# Mutating a nanobody against a winged helix-turn-helix protein

The nanobody covered a mostly helical surface of a winged helix-turn-helix domain-containing protein from *Desulfonema limicola*, where aromatic and aliphatic side chains lay among polar and charged ones. All structures and binding effects described here were predictions drawn from modelled interfaces, and none was measured.

Target sequence: MKVLRKTRKELIKKASALVKEQKESLKAIKAQLEQGAKTVPEVSEAAGMPADQVLWFMSAMKKYGEIIEAGKDGSFYRYALAGGGSEK

Starting nanobody: QVQLQESGGGLVQAGGSLRLSCAASGTISSSDLDGWYRQAPGKQREWVAGIIDETHIHYADFVKGRFTISRDNAKNTVFLQMNSLKPEDTAVYYCNRLDIDSTSGRGPWGKGTQVTVSS

A model of the two together, with the target as the first chain:
Amino acid sequence: MKVLRKTRKELIKKASALVKEQKESLKAIKAQLEQGAKTVPEVSEAAGMPADQVLWFMSAMKKYGEIIEAGKDGSFYRYALAGGGSEK
Amino acid sequence: QVQLQESGGGLVQAGGSLRLSCAASGTISSSDLDGWYRQAPGKQREWVAGIIDETHIHYADFVKGRFTISRDNAKNTVFLQMNSLKPEDTAVYYCNRLDIDSTSGRGPWGKGTQVTVSS
Repeated sequence: MKVLRKTRKELIKKASALVKEQKESLKAIKAQLEQGAKTVPEVSEAAGMPADQVLWFMSAMKKYGEIIEAGKDGSFYRYALAGGGSEK
Repeated sequence: QVQLQESGGGLVQAGGSLRLSCAASGTISSSDLDGWYRQAPGKQREWVAGIIDETHIHYADFVKGRFTISRDNAKNTVFLQMNSLKPEDTAVYYCNRLDIDSTSGRGPWGKGTQVTVSS
């Protein structure tokens, strides 16, 4: 059964509401990476955060071992959560 | 209970400069994400700049090299040097600090410091 899809206005509304606290931003980034390895632009779009802000958070996550580089997609690295040991 | 206290705001003419300070009281975390945000009347709070360390500094596109974030090596104070100010930079400026791996709560956003840029 297909549920109703939200319009672009609903997506813009959600993006505007995501600019609250750094903890919510961190959770949003982690939620995207739980789905698989992603680039900064992919995380930026999905989380509704400016790409430079995403890069700021993910740079910190990488420095402290929370994520790893998991390959390259053109000019961008793909990043993955560093769960349970080495990632392939 | 860690508190962040912003200061250094004021009234300045367009083209002028201000230096904002964010003093932290209490225990300093080694994993801090220090950032500056701003909120203009009727708008959502927006990210301005963030620092992890001296080699990991990031800025929002709208500051275009006009602002510089820095941090005291003792990590008690974060600064935002604001140059070439424009009327659209008028806002309350807030700092925020987050330990990347912490579940400890920081308090809510502080009162901020008002920056008013007149034309």

Residues were numbered sequentially along each chain, without an antibody numbering scheme. Initially, the nanobody's Leu33 (CDR1), Trp47 (framework), Ile52 and His58 (CDR2) surrounded target Trp56, while its CDR3 reached from target Gln22 to Tyr64. Each step mutated the incumbent, the best design up to that point, and was judged against it.

## Step 1: p.His58Phe + p.Leu98Lys + p.Ile100Leu

Together, these mutations made computed binding go down sharply. In the incumbent, His58 lay against target Leu55 and Trp56, Leu98 against target Gln22 and Lys23, and Ile100 among target Leu26, Ala60, Met61 and Tyr64. The variant could not be placed reliably. A lysine near target Lys23 might have been repelled, or leucine might have fitted poorly at 100, but the effects were inseparable.

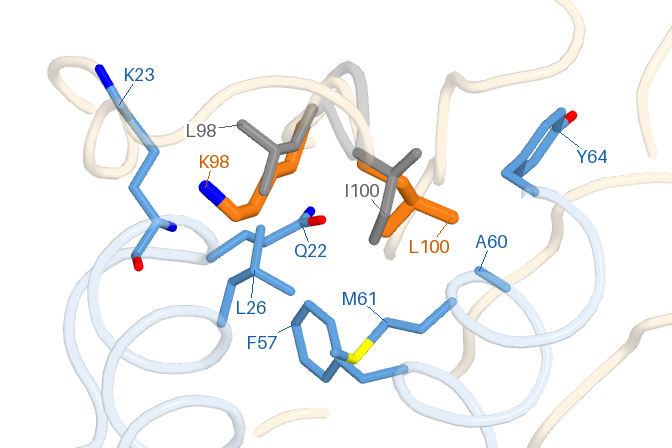
Mutations p.Ile100Leu and p.Leu98Lys are overlaid on the incumbent's pose near target Gln22, Lys23, Leu26 and Tyr64, with old side chains gray, new ones orange and target residues blue. Here and below, any dashes link polar atoms that lie close in one sampled model; a bond that most other predictions lack is treated as absent in the text.

## Step 2: p.Asp53Glu

On its own, p.Asp53Glu was expected to hurt greatly. Asp53 in CDR2 had formed a salt bridge with target Lys63, and the variant's position was uncertain. Glutamate kept the charge but added a methylene group, suggesting that reach mattered here.

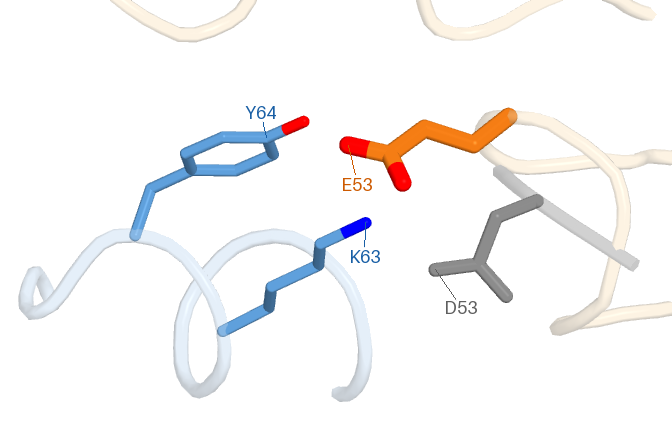
Mutation p.Asp53Glu is overlaid on the incumbent's pose beside target Lys63 and Tyr64.

## Step 3: p.Leu33Tyr + p.Asp34Met + p.Gly50Thr

The triple mutant was far less likely to bind, by the model. Leu33 had nestled against target Trp56, Phe57 and Ala60, while Asp34 (CDR1) and Gly50 (CDR2) only grazed Trp56. No dependable arrangement emerged. Added bulk around the tryptophan was a plausible cause, though no single mutation could be blamed.

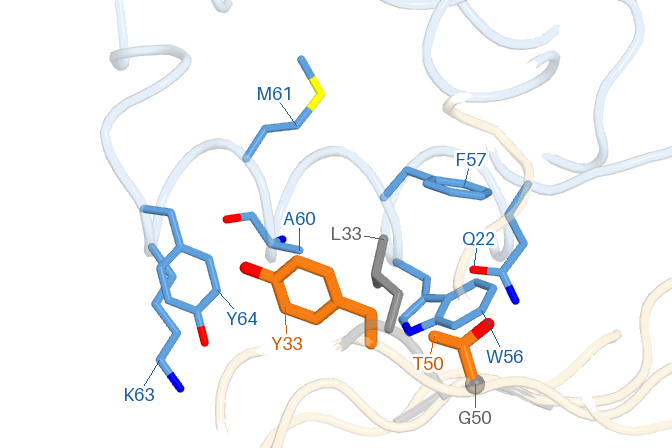
Mutations p.Leu33Tyr and p.Gly50Thr are overlaid on the incumbent's pose near target Trp56, Phe57 and Ala60.

## Step 4: p.Arg97Ile

Computed binding went down with p.Arg97Ile. This CDR3 arginine had only brushed target Gln22, yet its replacement left the docking unresolved. So marginal a contact did not explain the result.

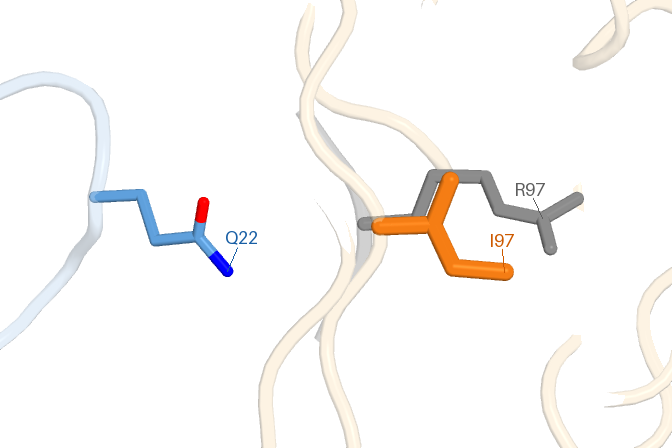
Mutation p.Arg97Ile is overlaid on the incumbent's pose near target Gln22.

## Step 5: p.Ser31Arg + p.Gly50Asp + p.Asn96Trp

These three mutations were expected to hurt severely. Ser31 in CDR1 had skimmed target Tyr64, and Gly50 target Trp56, whereas Asn96 in CDR3 had rested on target Gln22 and hydrogen-bonded to it. The model found no trustworthy placement. Losing the asparagine's amide or crowding Trp56 with a charge could each have contributed.

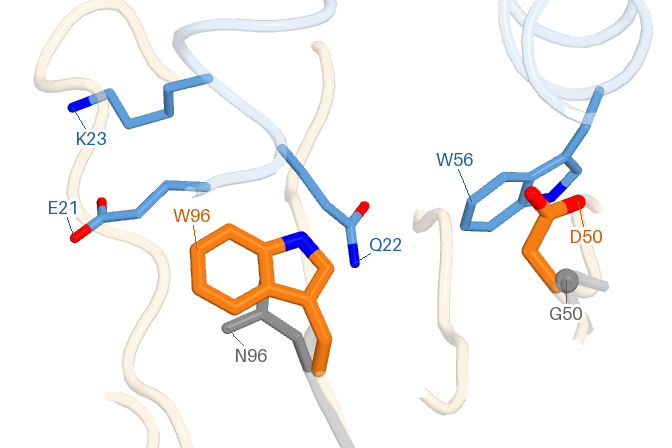
Mutations p.Asn96Trp and p.Gly50Asp are overlaid on the incumbent's pose near target Gln22 and Trp56.

## Step 6: p.Gly50Glu

With p.Gly50Glu alone, computed binding went down steeply. The glycine had sat just within reach of target Trp56, and the variant had no well-defined position. Since the variants containing threonine or aspartate here had also fared badly, glycine's value probably lay in leaving room for the target's indole ring.

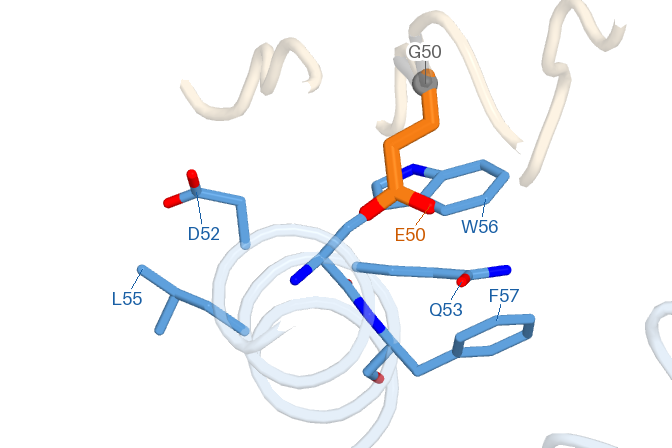
Mutation p.Gly50Glu is overlaid on the incumbent's pose near target Asp52, Trp56 and Phe57.

## Step 7: p.Ser31Glu + p.Ile100Val

This pair left the nanobody much less likely to bind, by the model. Ser31 had lain at the edge of target Tyr64, and Ile100 in the hydrophobic patch that included it. New contacts could not be assigned. Valine, one carbon smaller, may have underfilled the patch, but the added charge at 31 was an equally possible cause.

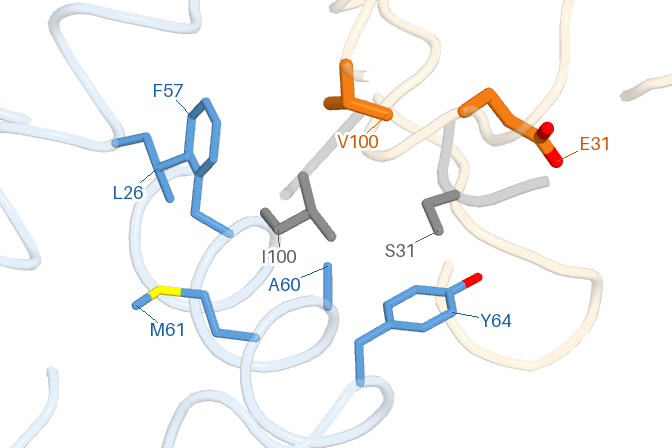
Mutations p.Ile100Val and p.Ser31Glu are overlaid on the incumbent's pose near target Leu26, Ala60, Met61 and Tyr64.

## Step 8: p.Asp53Leu

The mutation p.Asp53Leu was expected to hurt considerably. Leucine could not form the aspartate's salt bridge with target Lys63, and the predicted complex was unreliable. Taken with step 2, this implied that the position needed both a negative charge and a short side chain.

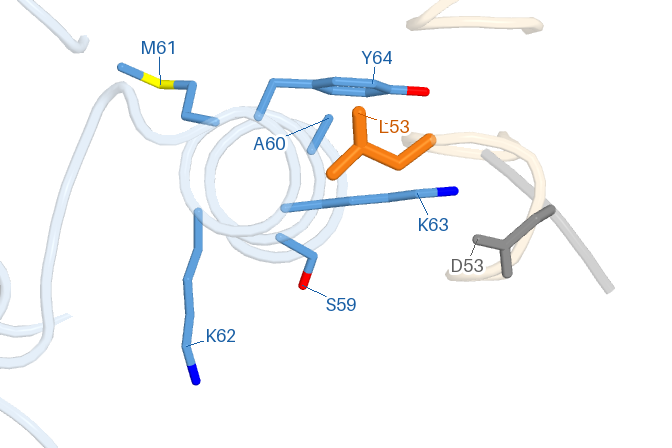
Mutation p.Asp53Leu is overlaid on the incumbent's pose near target Ala60, Lys63 and Tyr64.

## Step 9: p.Leu33Phe + p.Tyr59Thr

Computed binding went far down for this double mutant. Leu33 had met target Trp56, Phe57 and Ala60, while Tyr59 in CDR2 had scarcely reached target Asp52. The variant's orientation remained unclear. As in step 3, an aromatic ring may have been too large for position 33, although neither step tested it alone.

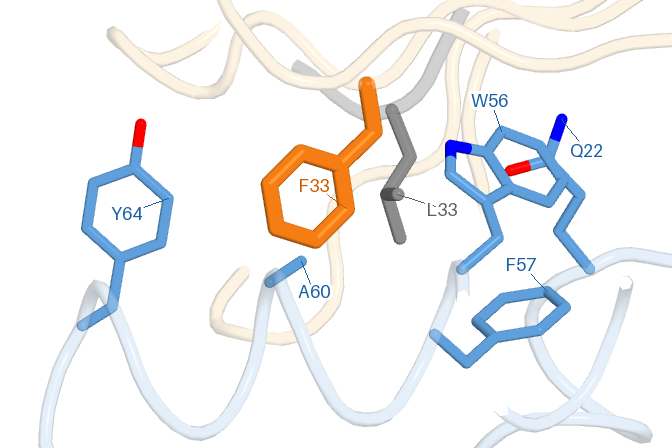
Mutation p.Leu33Phe is overlaid on the incumbent's pose near target Trp56, Phe57 and Ala60.

## Step 10: p.Ile52Val + p.His58Phe

These two CDR2 mutations were expected to help, and the variant became the incumbent. Ile52 had touched target Trp56, Ser59 and Ala60, of which Val52 kept only Ala60. Phe58 retained the histidine's contacts with target Leu55 and Trp56 and added Ser59. Elsewhere, framework Tyr37 came to rest on target Trp56, and Asn96 lost its packing against target Gln22.

A less polar ring plausibly suited the leucine and tryptophan, with the smaller valine making room, but the credit belonged to the pair. The result also shifted suspicion for step 1 toward its CDR3 mutations.

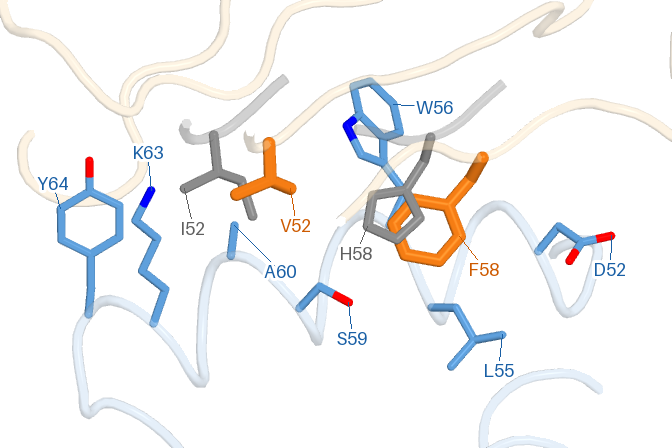
Mutations p.Ile52Val and p.His58Phe are shown with target Leu55, Trp56, Ser59 and Ala60.

## Step 11: p.Ser104Arg

By the model, p.Ser104Arg made the nanobody far less likely to bind. The CDR3 serine had made only glancing contact with target Lys23, and the variant could not be positioned with confidence. Charge repulsion was conceivable, but the contacts offered no firm explanation.

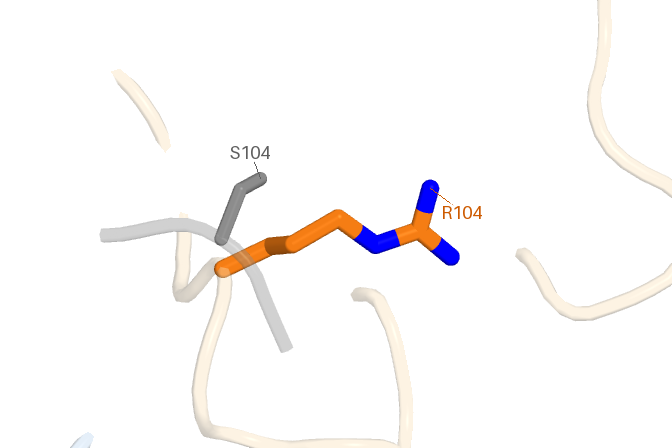
Mutation p.Ser104Arg is shown, with no target residue near enough to be drawn.

## Step 12: p.Ile100Val + p.Asp101Pro

The combination was expected to hurt badly. In this incumbent, Ile100 pressed on target Leu26, Met61 and Tyr64, while Asp101 touched Tyr64 and lay near the like-charged target Glu66. No credible binding geometry resulted. Proline removed the charge clash but may have distorted CDR3, and valine may again have been too small.

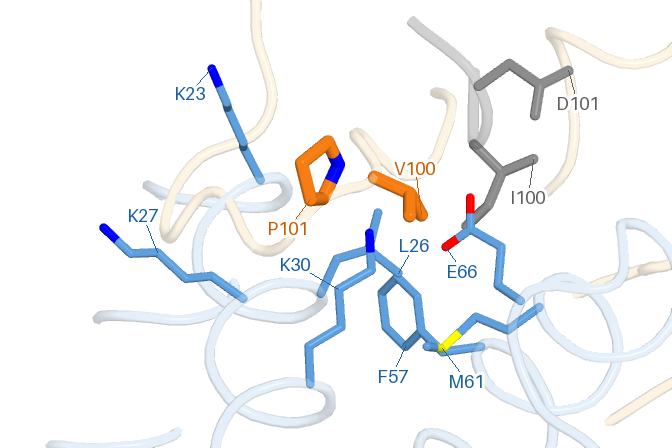
Mutations p.Ile100Val and p.Asp101Pro are overlaid on the incumbent's pose near target Leu26, Met61 and Glu66.

## Step 13: p.Asp101Arg

Computed binding went up with p.Asp101Arg, which was carried forward. Arginine kept the aspartate's contact with target Tyr64 and also lay along Glu66, a target loop residue, forming a salt bridge with it. Nanobody Trp109 additionally met target Val19. The gain could have come from relieved repulsion, added packing or the new ion pair.

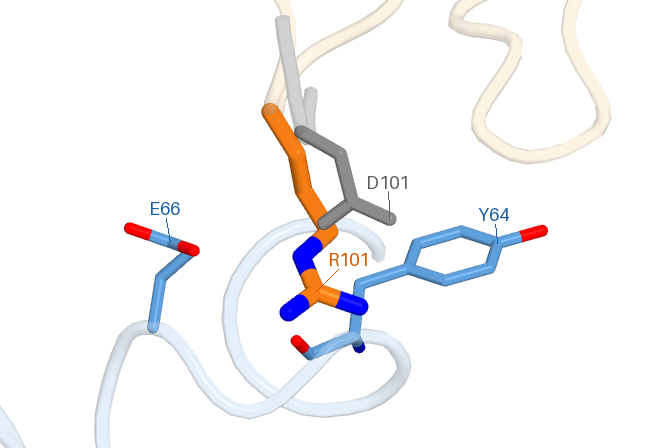
Mutation p.Asp101Arg is shown beside target Tyr64 and Glu66, with the old binder overlaid on the new pose.

## Step 14: p.Asp99Asn

The mutation p.Asp99Asn left computed binding about level, and the incumbent stayed. Neither residue at this CDR3 position held a persistent contact with the target, which probably explained why removing the charge mattered little.

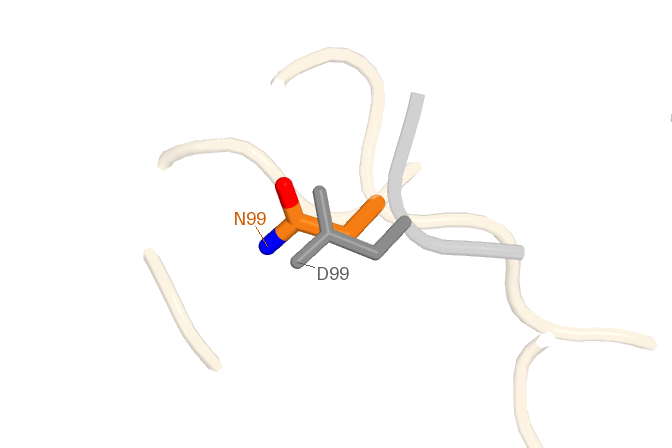
Mutation p.Asp99Asn is shown, with no target residue within drawing range.

## Step 15: p.Phe58Gly + p.Tyr59Phe

This variant was less likely to bind, by the model. Phe58 had covered target Leu55, Trp56 and Ser59, whereas glycine merely grazed Trp56. Position 59 stayed at the fringe of target Asp52. The nanobody shifted, parting Tyr37 from target Trp56 and Arg45 from target Leu18 and Glu21. In exchange, Leu33 made a backbone hydrogen bond to target Gln22, Gln44 met target Leu18, and Val52 met target Tyr64. Losing the ring at 58 was the likelier cause of the decline, though it was not isolated.

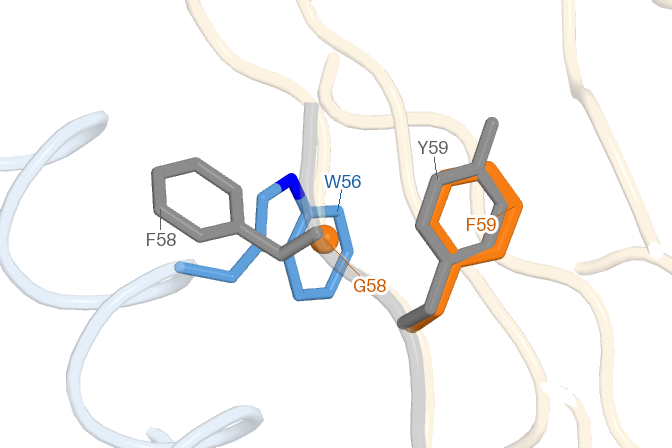
Mutations p.Phe58Gly and p.Tyr59Phe are shown near target Trp56, with the old binder overlaid on the new pose.

## Step 16: p.Arg101Leu

Replacing arginine through p.Arg101Leu was expected neither to help nor to hurt appreciably, so arginine was retained. Leucine still lay against target Tyr64 and Glu66, without the salt bridge. Nanobody Arg45 lost contact with target Leu18 and Glu21, and nanobody Lys64 lost a salt bridge to target Asp52. The gain in step 13 therefore seemed to owe more to packing and removal of the acid than to the ion pair.

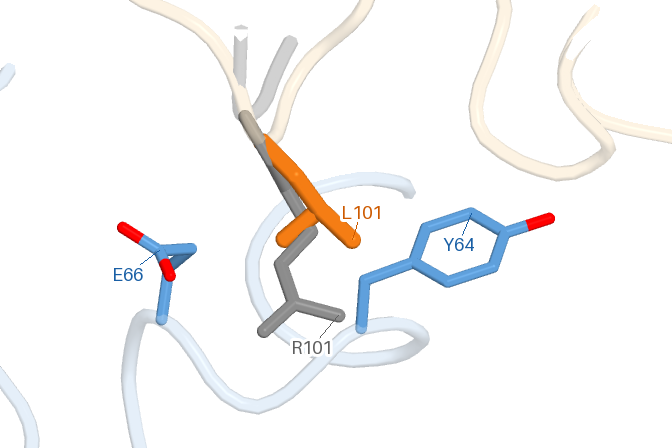
Mutation p.Arg101Leu is shown beside target Tyr64 and Glu66, with the old binder overlaid on the new pose.

## Step 17: p.Leu33Ile + p.Leu98Ile + p.Ser104Arg

With these mutations computed binding went up, and all three were kept. In the incumbent, Leu33 touched target Trp56 and Phe57, and Ile33 added Ala60. Position 98 moved from target Gln22 to Phe57, a more natural partner for an aliphatic side chain. Neither serine nor arginine at 104 had a stable target contact. The nanobody's Lys64 salt bridge to target Asp52 and its Trp109 contact with target Val19 were lost.

Closer hydrophobic packing by the isoleucines was a reasonable but unisolated explanation. Arg104, so unfavorable in the prediction for step 11, was at least tolerated in this background, for reasons the contacts did not reveal.

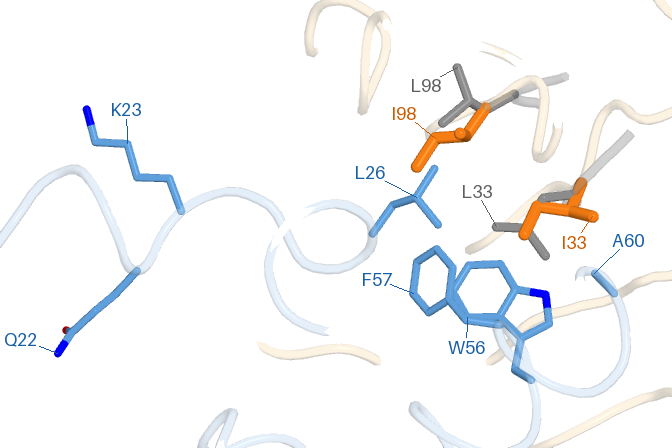
Mutations p.Leu33Ile and p.Leu98Ile are shown with target Gln22, Trp56, Phe57 and Ala60.

## The resulting design

The best design overall came from step 17 and carried p.Leu33Ile + p.Ile52Val + p.His58Phe + p.Leu98Ile + p.Asp101Arg + p.Ser104Arg. It was far more likely to bind than the starting nanobody, by the model, although confidence in its interface was only moderate.

Final nanobody: QVQLQESGGGLVQAGGSLRLSCAASGTISSSDIDGWYRQAPGKQREWVAGIVDETHIFYADFVKGRFTISRDNAKNTVFLQMNSLKPEDTAVYYCNRIDIRSTRGRGPWGKGTQVTVSS

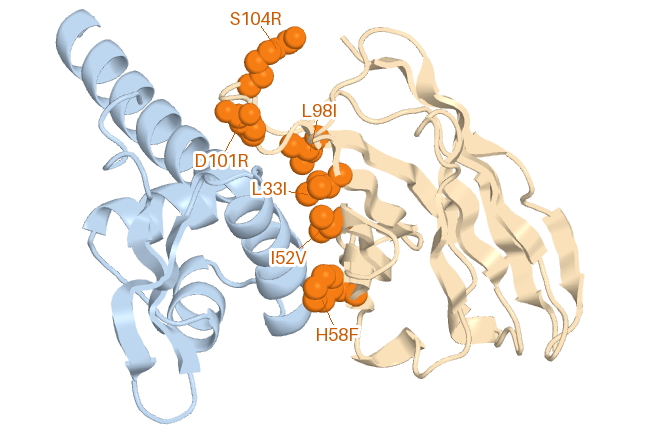
The whole final complex is shown with the target pale blue, the binder pale orange and side chains that differ from the start as orange spheres.

## What the predictions favored

The predictions favored enclosing target Trp56 with nanobody Ile33 and the aromatic Tyr37, Trp47 and Phe58, with Gly50 apparently leaving space and Ile51 supplying a backbone hydrogen bond. Branched aliphatic residues suited the adjoining surface: Val52 on target Ala60, Ile98 on target Phe57, and Ile100 among target Leu26, Ala60, Met61 and Tyr64. Nanobody Ser31 also lay on that tyrosine, and Ser30 made a backbone hydrogen bond to it. At the charged rim, the model preferred the short acid Asp53 opposite target Lys63, and arginine or leucine at 101 opposite target Glu66.

The clearest things to avoid, by the model, were glutamate at 50, glutamate or leucine at 53, isoleucine in place of Arg97, and aspartate at 101. Aromatic residues at 33, replacements for Ile100 and removal of the ring at 58 also accompanied predicted losses, but only in combination with other mutations.